Client: Which surface of the target does this binder cover? The target is a HicB-like antitoxin domain-containing protein from the Microgenomates group, and the binder is a nanobody of 123 residues. Residues are numbered sequentially along each chain, not by an antibody scheme.
Target sequence: MDTRVHSYRVIIEKESQKKGFVYVAYAPTLGISDFGKTIDEAVKNIEKAIKLFLETLIELKKPIPDPDSDEYFVTTSKVKILSSAV
Starting nanobody: QVQLQESGGGLVQAGDSLRLSCAASGRTFYINNMGWFRQAPGKEREFVAASGSVDLIADSVKGRFTISRNNAKNTVYLQMNSLKPEDTAVYYCVAASSLFYLYLGLPGRLEYWGQGTQVTVSS

Predicted complex (target, then binder):
Amino acid sequence: MDTRVHSYRVIIEKESQKKGFVYVAYAPTLGISDFGKTIDEAVKNIEKAIKLFLETLIELKKPIPDPDSDEYFVTTSKVKILSSAV
Amino acid sequence: QVQLQESGGGLVQAGDSLRLSCAASGRTFYINNMGWFRQAPGKEREFVAASGSVDLIADSVKGRFTISRNNAKNTVYLQMNSLKPEDTAVYYCVAASSLFYLYLGLPGRLEYWGQGTQVTVSS
Repeated sequence: MDTRVHSYRVIIEKESQKKGFVYVAYAPTLGISDFGKTIDEAVKNIEKAIKLFLETLIELKKPIPDPDSDEYFVTTSKVKILSSAV
Repeated sequence: QVQLQESGGGLVQAGDSLRLSCAASGRTFYINNMGWFRQAPGKEREFVAASGSVDLIADSVKGRFTISRNNAKNTVYLQMNSLKPEDTAVYYCVAASSLFYLYLGLPGRLEYWGQGTQVTVSS
């Protein structure tokens, strides 16, 4: 029995709404997103969306995008520039 | 959060071509997946085409319609060739968080709709 795990990166950001906020889960390789009131909810929702996306591609006999690497690091770079020049 | 503006509809004769445009503004996560639905008089809205990580075309228009996009302008296009009277409908631009919400027509997941543009094909 051969079961392959298809790993795709998910980026989670807090997004402001008219009232409060939501967590947006974005899968850049597939170009899909989903949402949740908590990080856990957003993760569960995007996981379901990814599964549907892949299953539909298989049903349509279209290629599944190559999985993302398991090693992935994100940071923020802060730079100072002259505000009047830009 | 997302606004969709269709253009390019009109009255044409059978066999003619039209190109519909949908310019999107707002949050980019939603405009990664845009598509077209149409509604003929007295009928339900039906899927026509969608563009995301892949492009999808409904079987009923395959070979005659194509979808494309200009990411710099956040605009999708529906090129409609060899138009038939049965293509007469209001065409709606739709955006969703997943391409296959558009393709499957999942209720409640078709989040943003344009106002619609009329396409009329006379024989």

Consultant: It covers a helix, a strand and the loops beside them. On the target, the helix offers a mostly oily face (A49, L52, F53, T56, L57, L60). The strand residues I32, S33, D34 and F35 offer backbone for pairing and one negative charge, and E13, E15, V24 and Y26 sit on neighboring strands. In the starting nanobody, CDR3 reaches the helix and D34, while CDR1 lies over the strands around E15 and Y26. Nothing here has been measured in a lab: the structures are computed, and each effect is read from how a structure prediction model scores the interface.

Client: Start with CDR3. What does the first step do, with F to L at position 100 and Y to L at position 103?

Consultant: That pair is much less likely to bind, by the model. In the parent sequence, F100 packs against the target's F53, T56, L57 and L60, and Y103 also rests on L60. Neither new leucine is placed with confidence, so the contacts can't say why. Both swaps remove an aromatic ring from an oily area, which may matter, but the step can't separate them. The parent sequence stands.

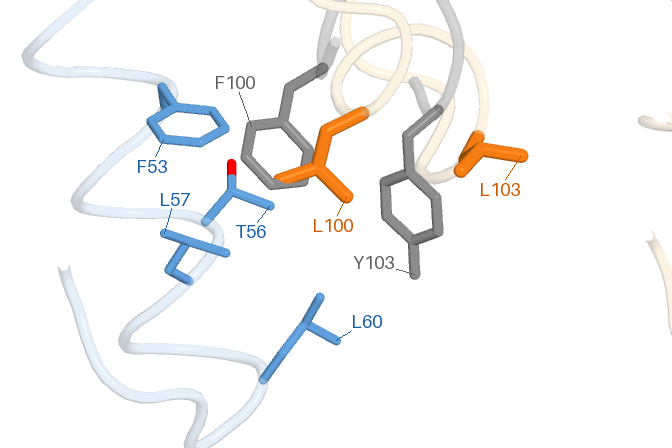
F100L and Y103L, with the old side chains in gray, the new ones in orange and the target's F53, T56, L57 and L60 in blue. Here and below, any dashes link polar atoms that lie close in one sampled model; the description keeps to bonds found in a majority of the models.

Client: Next, also in CDR3, S to G at position 97 and S to N at position 98?

Consultant: By the model, this version is more likely to bind. S97 pairs backbone to backbone with the target's S33, and its side chain adds a hydrogen bond to S33's backbone and touches S33 and F35. G97 keeps only the backbone pairing. N98 still packs on I32, as S98 did, and its side chain gains a hydrogen bond to the backbone of A49. That extra polar reach plausibly helps, though the two swaps were never tested apart. Both carry forward, so the parent sequence now has G97 and N98.

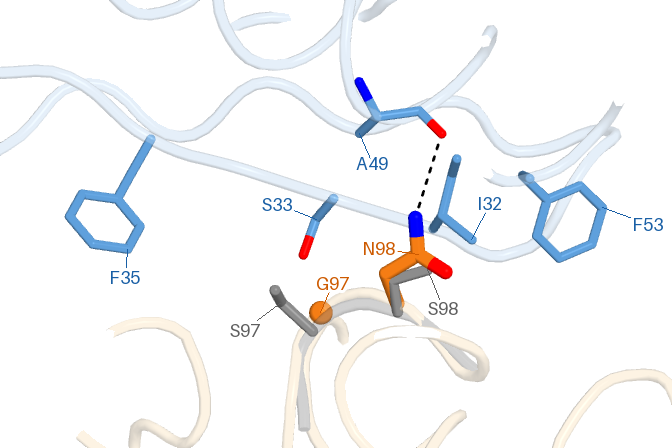
S97G and S98N beside the target's I32, S33, F35, A49 and F53.

Client: What about F to L at position 29 in CDR1, together with Y to R at position 101 in CDR3?

Consultant: The model makes it less likely to bind. F29 packs on the target's E13, V24 and Y26; L29 keeps only Y26, while its backbone hydrogen-bonds to S33. Y101 hydrogen-bonds to D34 and packs on L52, whereas R101 only grazes L52. Arginine's positive charge could in principle suit D34, yet no contact between them appears. Which swap does the harm stays open, and neither is kept.

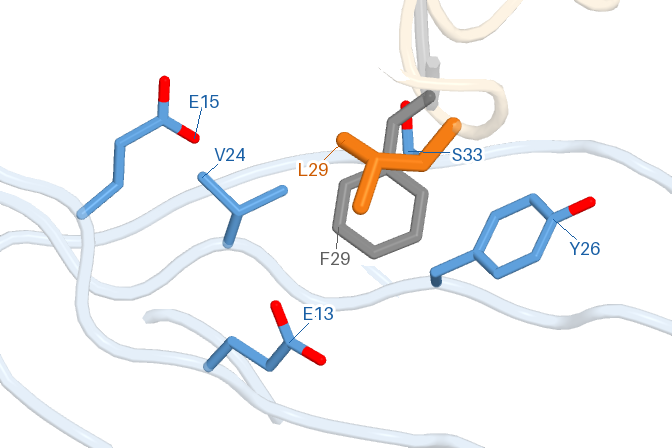
F29L near the target's E13, E15, V24, Y26 and S33.

Client: Then Y to L at position 101 by itself?

Consultant: It too is less likely to bind, by the model. L101 still packs on the target's L52, but the hydrogen bond to D34 is gone. R109 now packs on D34, and that doesn't rescue the design. Since this swap stands alone, the loss belongs to it, probably because leucine has no polar group to offer D34. Y101 stays.

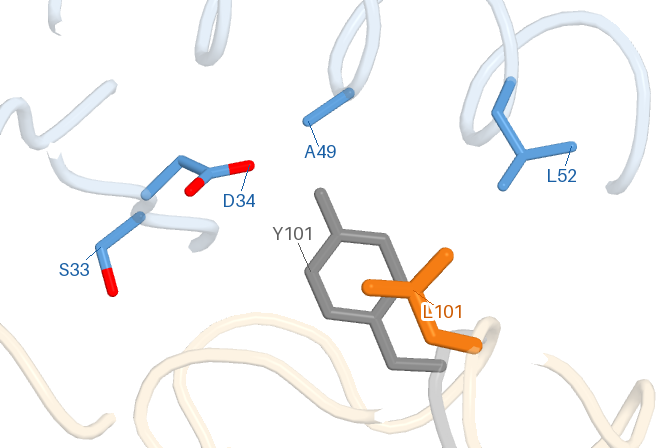
Y101L near the target's S33, D34, A49 and L52.

Client: Back in CDR1, how do F to L at position 29 and N to G at position 33 fare together?

Consultant: About as likely to bind as the parent sequence, by the model. L29 has only a slight touch on the target's Y26. N33's side chain had a hydrogen bond to the backbone of G31, and G33 makes no lasting contact. The neighboring N32 picks up a hydrogen bond to that same backbone, which may offset the loss. With no gain, neither swap is adopted.

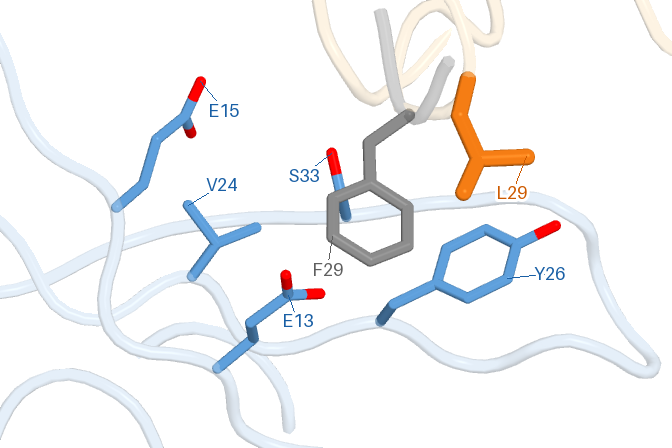
F29L, made together with N33G, near the target's E13, E15, V24, Y26 and S33.

Client: What does F to Y at position 100 do?

Consultant: It leaves the design much less likely to bind, by the model. F100 sits among the target's F53, T56, L57 and L60, and the model can't settle where Y100 goes. The ring is still there, so the added polar hydroxyl may be what suits this oily spot poorly. F100 is retained.

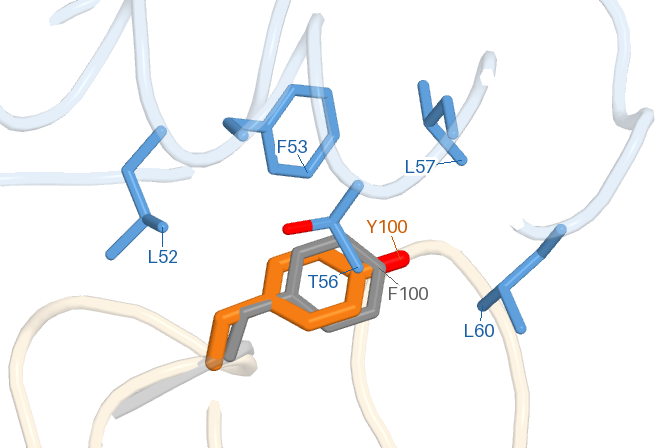
F100Y near the target's L52, F53, T56, L57 and L60.

Client: And two aspartates, N to D at position 33 and Y to D at position 101?

Consultant: Much less likely to bind, the model says. N33 was bonded to the backbone of the target's G31, and Y101 to D34 while packing on L52. Neither aspartate is positioned reliably. A negative charge at 101 would plausibly be repelled by D34, but the swaps came together, so the blame can't be divided. The parent sequence is unchanged.

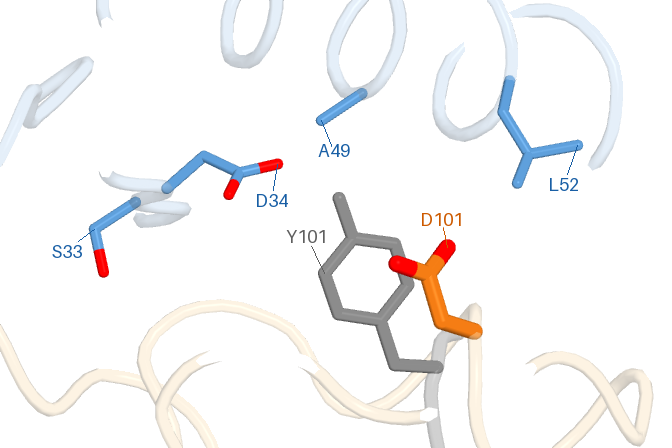
Y101D, made together with N33D, near the target's S33, D34, A49 and L52.

Client: Next, F to Y at position 29 in CDR1 with R to K at position 109 in CDR3?

Consultant: This combination is more likely to bind, by the model. Y29 still packs on the target's V24 and Y26 but lets go of E13. K109 keeps the salt bridge that R109 made with D34, as expected when one positive charge replaces another. The contacts look so alike that they don't explain the gain. Both swaps carry forward.

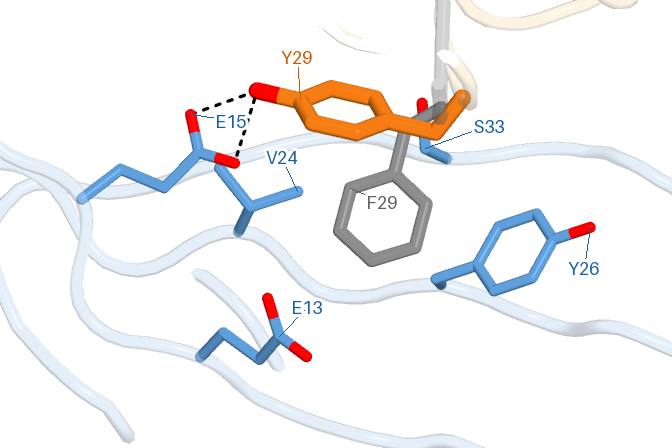
F29Y, made together with R109K, near the target's E13, E15, V24, Y26 and S33.

Client: Now Y to F at position 29, undoing half of that step?

Consultant: The model sees practically no difference in how likely it is to bind. F29 loses the steady contacts that Y29 had with the target's V24 and Y26, yet the design holds up. This version differs from the earlier F29 parent only by K109, so lysine at 109 probably accounts for much of the previous gain. Y29 remains in place.

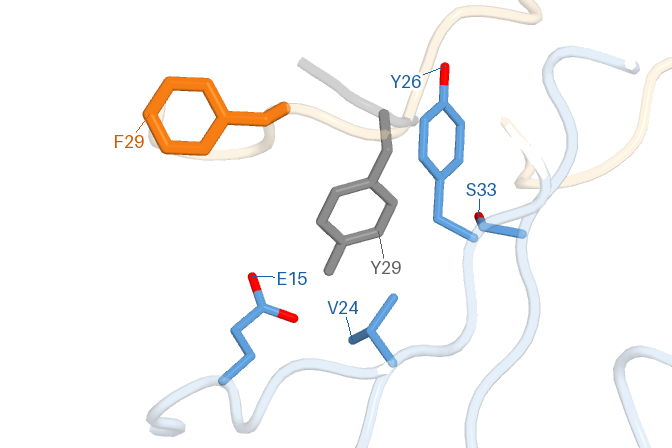
Y29F near the target's E15, V24, Y26 and S33.

Client: What of S to T at position 53 in CDR2, paired with Y to I at position 101?

Consultant: By the model, the pair is much less likely to bind. T53 does better than S53 on contacts: it packs on the target's L30 and F53 and hydrogen-bonds to L30's backbone, where the serine was only brushing past. I101, however, keeps no steady contact, so D34 loses its hydrogen bond and L52 its packing. N98 also drops its bond to A49. The loss of Y101's ring and polar group is the likelier cause, but this pair doesn't prove it. Neither swap is kept.

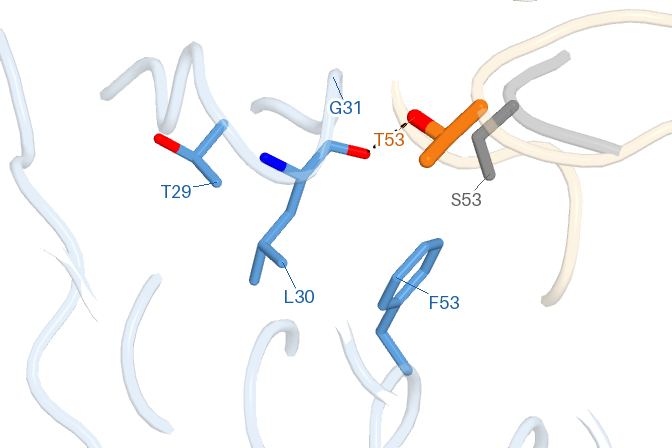
S53T, made together with Y101I, near the target's T29, L30, G31 and F53.

Client: F to E at position 100, with E to L at position 111, also in CDR3?

Consultant: Much less likely to bind, by the model's reckoning. E100 packs on the target's L52 and hydrogen-bonds to T56, but gives up F53, L57 and L60. L111 rests on F35 just as E111 did. Elsewhere, the salt bridge from R27 to E15 disappears. A charged side chain is a plausible misfit on that oily helix, though the paired swap leaves some doubt. F100 and E111 stay.

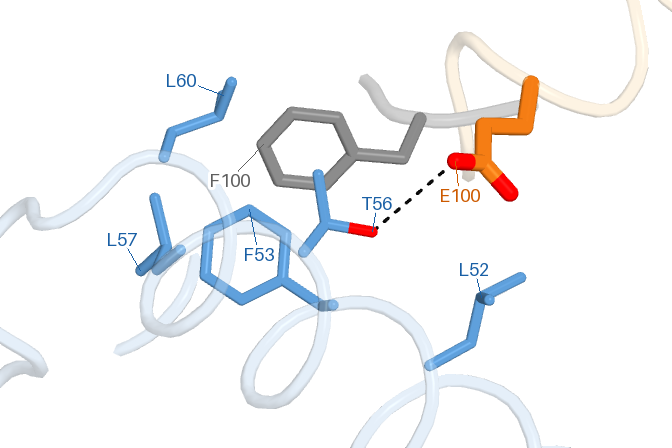
F100E, made together with E111L, near the target's L52, F53, T56, L57 and L60.

Client: L to I at position 99 in CDR3?

Consultant: The design is about equally likely to bind, by the model. L99 only skims the target's I32 and F53, while I99 packs properly on F53. S53 also gains hydrogen bonds to the backbones of L30 and G31. Those extra contacts bring no predicted benefit; the two side chains are alike in size and oiliness, which fits a neutral result. L99 is kept.

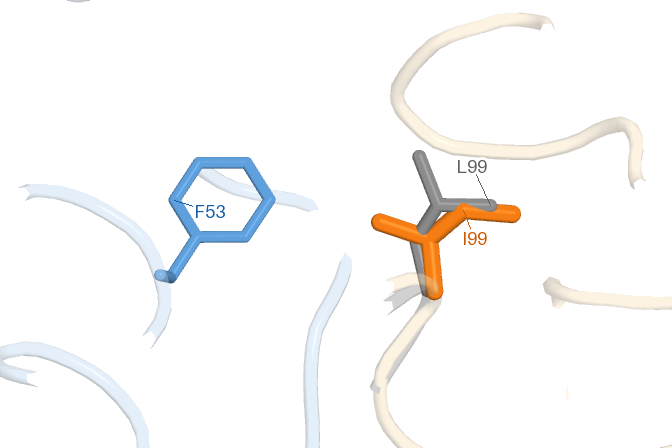
L99I near the target's F53.

Client: What about Y to K at position 103 on its own?

Consultant: It makes binding much less likely, by the model. Y103 packs on the target's L60, and K103 finds no steady partner, even though F100 gains contact with L52. A charged lysine is probably a poor match for oily L60. As a single swap, this shows that position 103 matters, so the tyrosine stays.

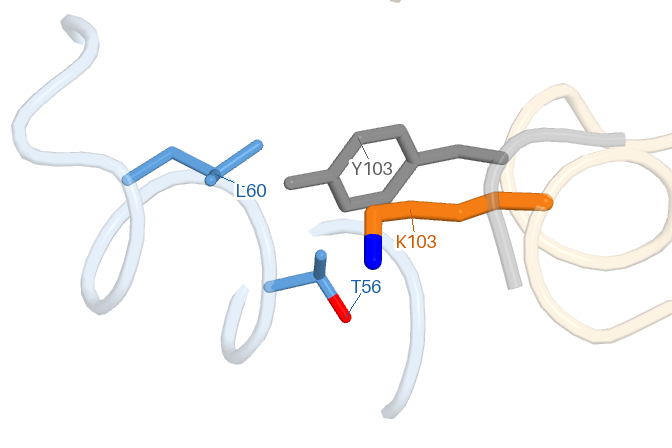
Y103K near the target's T56 and L60.

Client: Then Y to L at position 29, with L to G at position 99?

Consultant: The model rates this much less likely to bind. L29 merely grazes the target's E13 and E15 in place of V24 and Y26, and G99 touches nothing steadily. The salt bridge between R27 and E15 is lost too. Glycine removes a whole oily side chain, which may hurt, but the step doesn't isolate it. The parent sequence carries on as before.

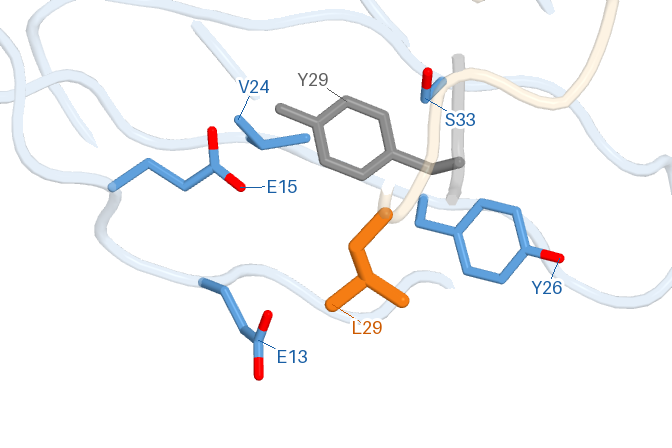
Y29L, made together with L99G, near the target's E13, E15, V24, Y26 and S33.

Client: Y to E at position 29?

Consultant: Much less likely to bind, by the model. Y29's packing on the target's V24 and Y26 goes, and E29 ends up close to E15. Two negative charges so near each other probably repel. The hydrogen bond from Y101 to D34 and the salt bridge from K109 to D34 vanish as well, so the disturbance reaches CDR3. The swap is dropped.

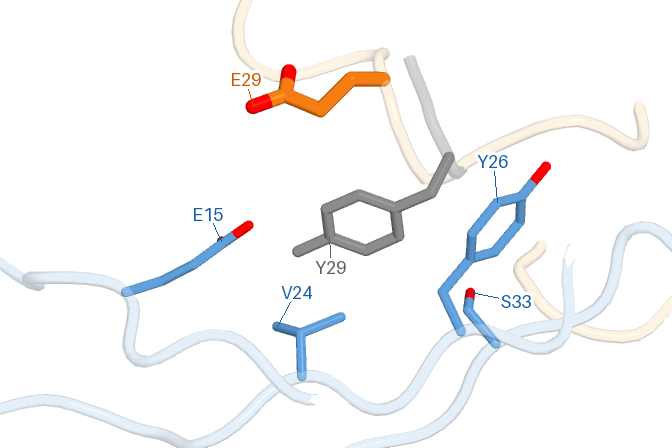
Y29E near the target's E15, V24, Y26 and S33.

Client: F to W at position 100?

Consultant: With tryptophan there, the design is much less likely to bind, by the model. F100's contacts with the target's F53, T56, L57 and L60 aren't replaced by any the model is sure of. Tryptophan is oily but larger, and may simply be too big here. F100 holds its place.

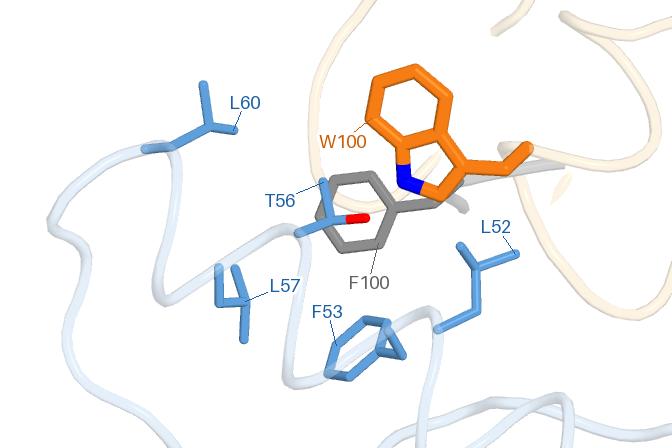
F100W near the target's L52, F53, T56, L57 and L60.

Client: And F to V at position 100?

Consultant: The model finds this one more likely to bind. V100 packs on the target's L52, F53 and T56, releasing L57 and L60. In CDR1, Y30 gains a hydrogen bond to E15 and packs on E15 and S33. A smaller, still oily side chain seems to suit this spot. V100 joins the parent sequence.

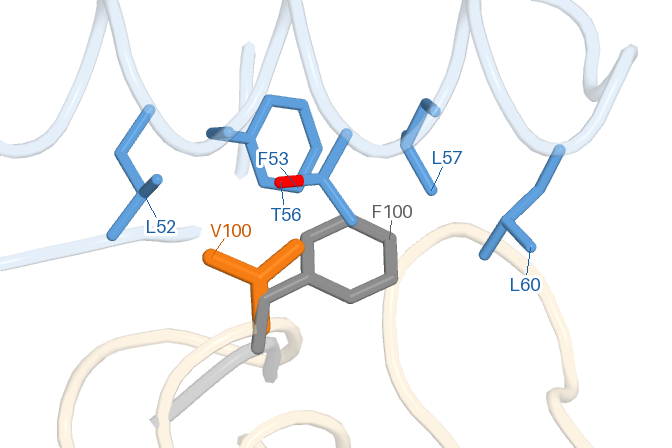
F100V near the target's L52, F53, T56, L57 and L60.

Client: With that in place, Y to N at position 101?

Consultant: Much less likely to bind, by the model. N101 hardly reaches the target's L52 and loses the hydrogen bond to D34, and Y30 gives up its packing on S33. Asparagine is polar but has no ring, so polarity alone doesn't appear to be enough. Y101 stays.

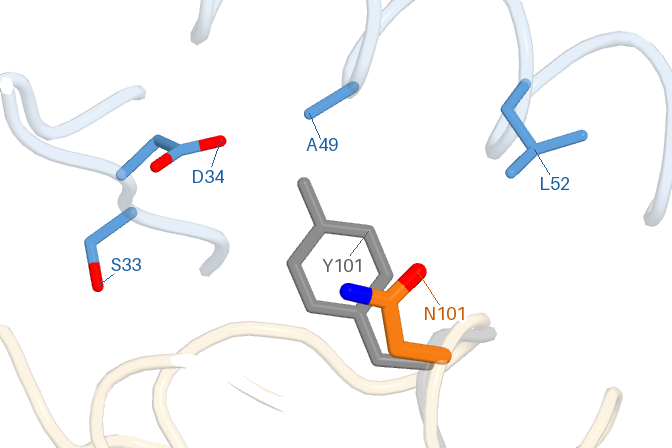
Y101N near the target's S33, D34, A49 and L52.

Client: Which sequence comes out best, and how does it compare with the start?

Consultant: The best is the parent sequence as it now stands, with Y29, G97, N98, V100 and K109. By the model it is much more likely to bind than the starting nanobody.
Best nanobody: QVQLQESGGGLVQAGDSLRLSCAASGRTYYINNMGWFRQAPGKEREFVAASGSVDLIADSVKGRFTISRNNAKNTVYLQMNSLKPEDTAVYYCVAAGNLVYLYLGLPGKLEYWGQGTQVTVSS

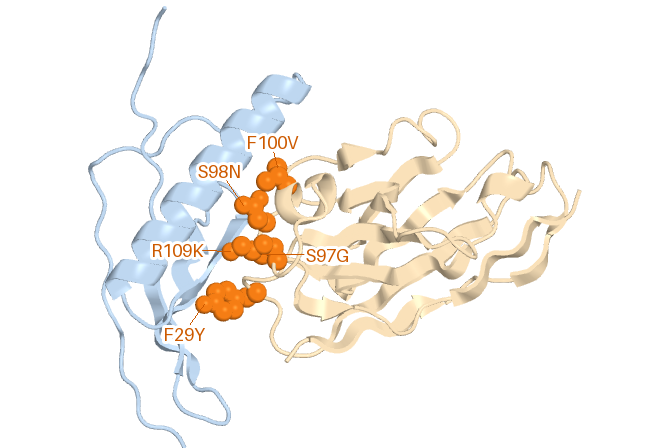
The whole final complex, with the target in pale blue, the binder in pale orange and the side chains that differ from the start as orange spheres.

Client: So what does this target want from a binder?

Consultant: The predictions favor an oily CDR3 contact on the target's helix, anchored by polar contacts at its edges. Position 101 is the clearest case: it wants tyrosine, which packs on L52 and hydrogen-bonds to D34. Leucine and asparagine each lose alone, and arginine, aspartate and isoleucine lose in pairs. Position 103 also favors tyrosine, against L60; lysine fails alone, and leucine fails only in a pair.

Position 100 favors a compact oily side chain. Valine is preferred to phenylalanine, while tyrosine and tryptophan fail alone. Glutamate and leucine fail in pairs, so leucine remains an open question. At 109, a positive charge meets D34, and lysine appears better than arginine. Glycine at 97 with asparagine at 98 is favored as a pair, keeping the backbone pairing to S33 and adding a bond to A49.

CDR1 is more forgiving. Position 29 takes tyrosine or phenylalanine equally well, and leucine has mixed results in pairs. Glutamate there is the thing to avoid, beside E15. More generally, the predictions advise against adding negative charge near E15 or D34, and against counting contacts as proof: several swaps gain them without becoming any more likely to bind, by the model.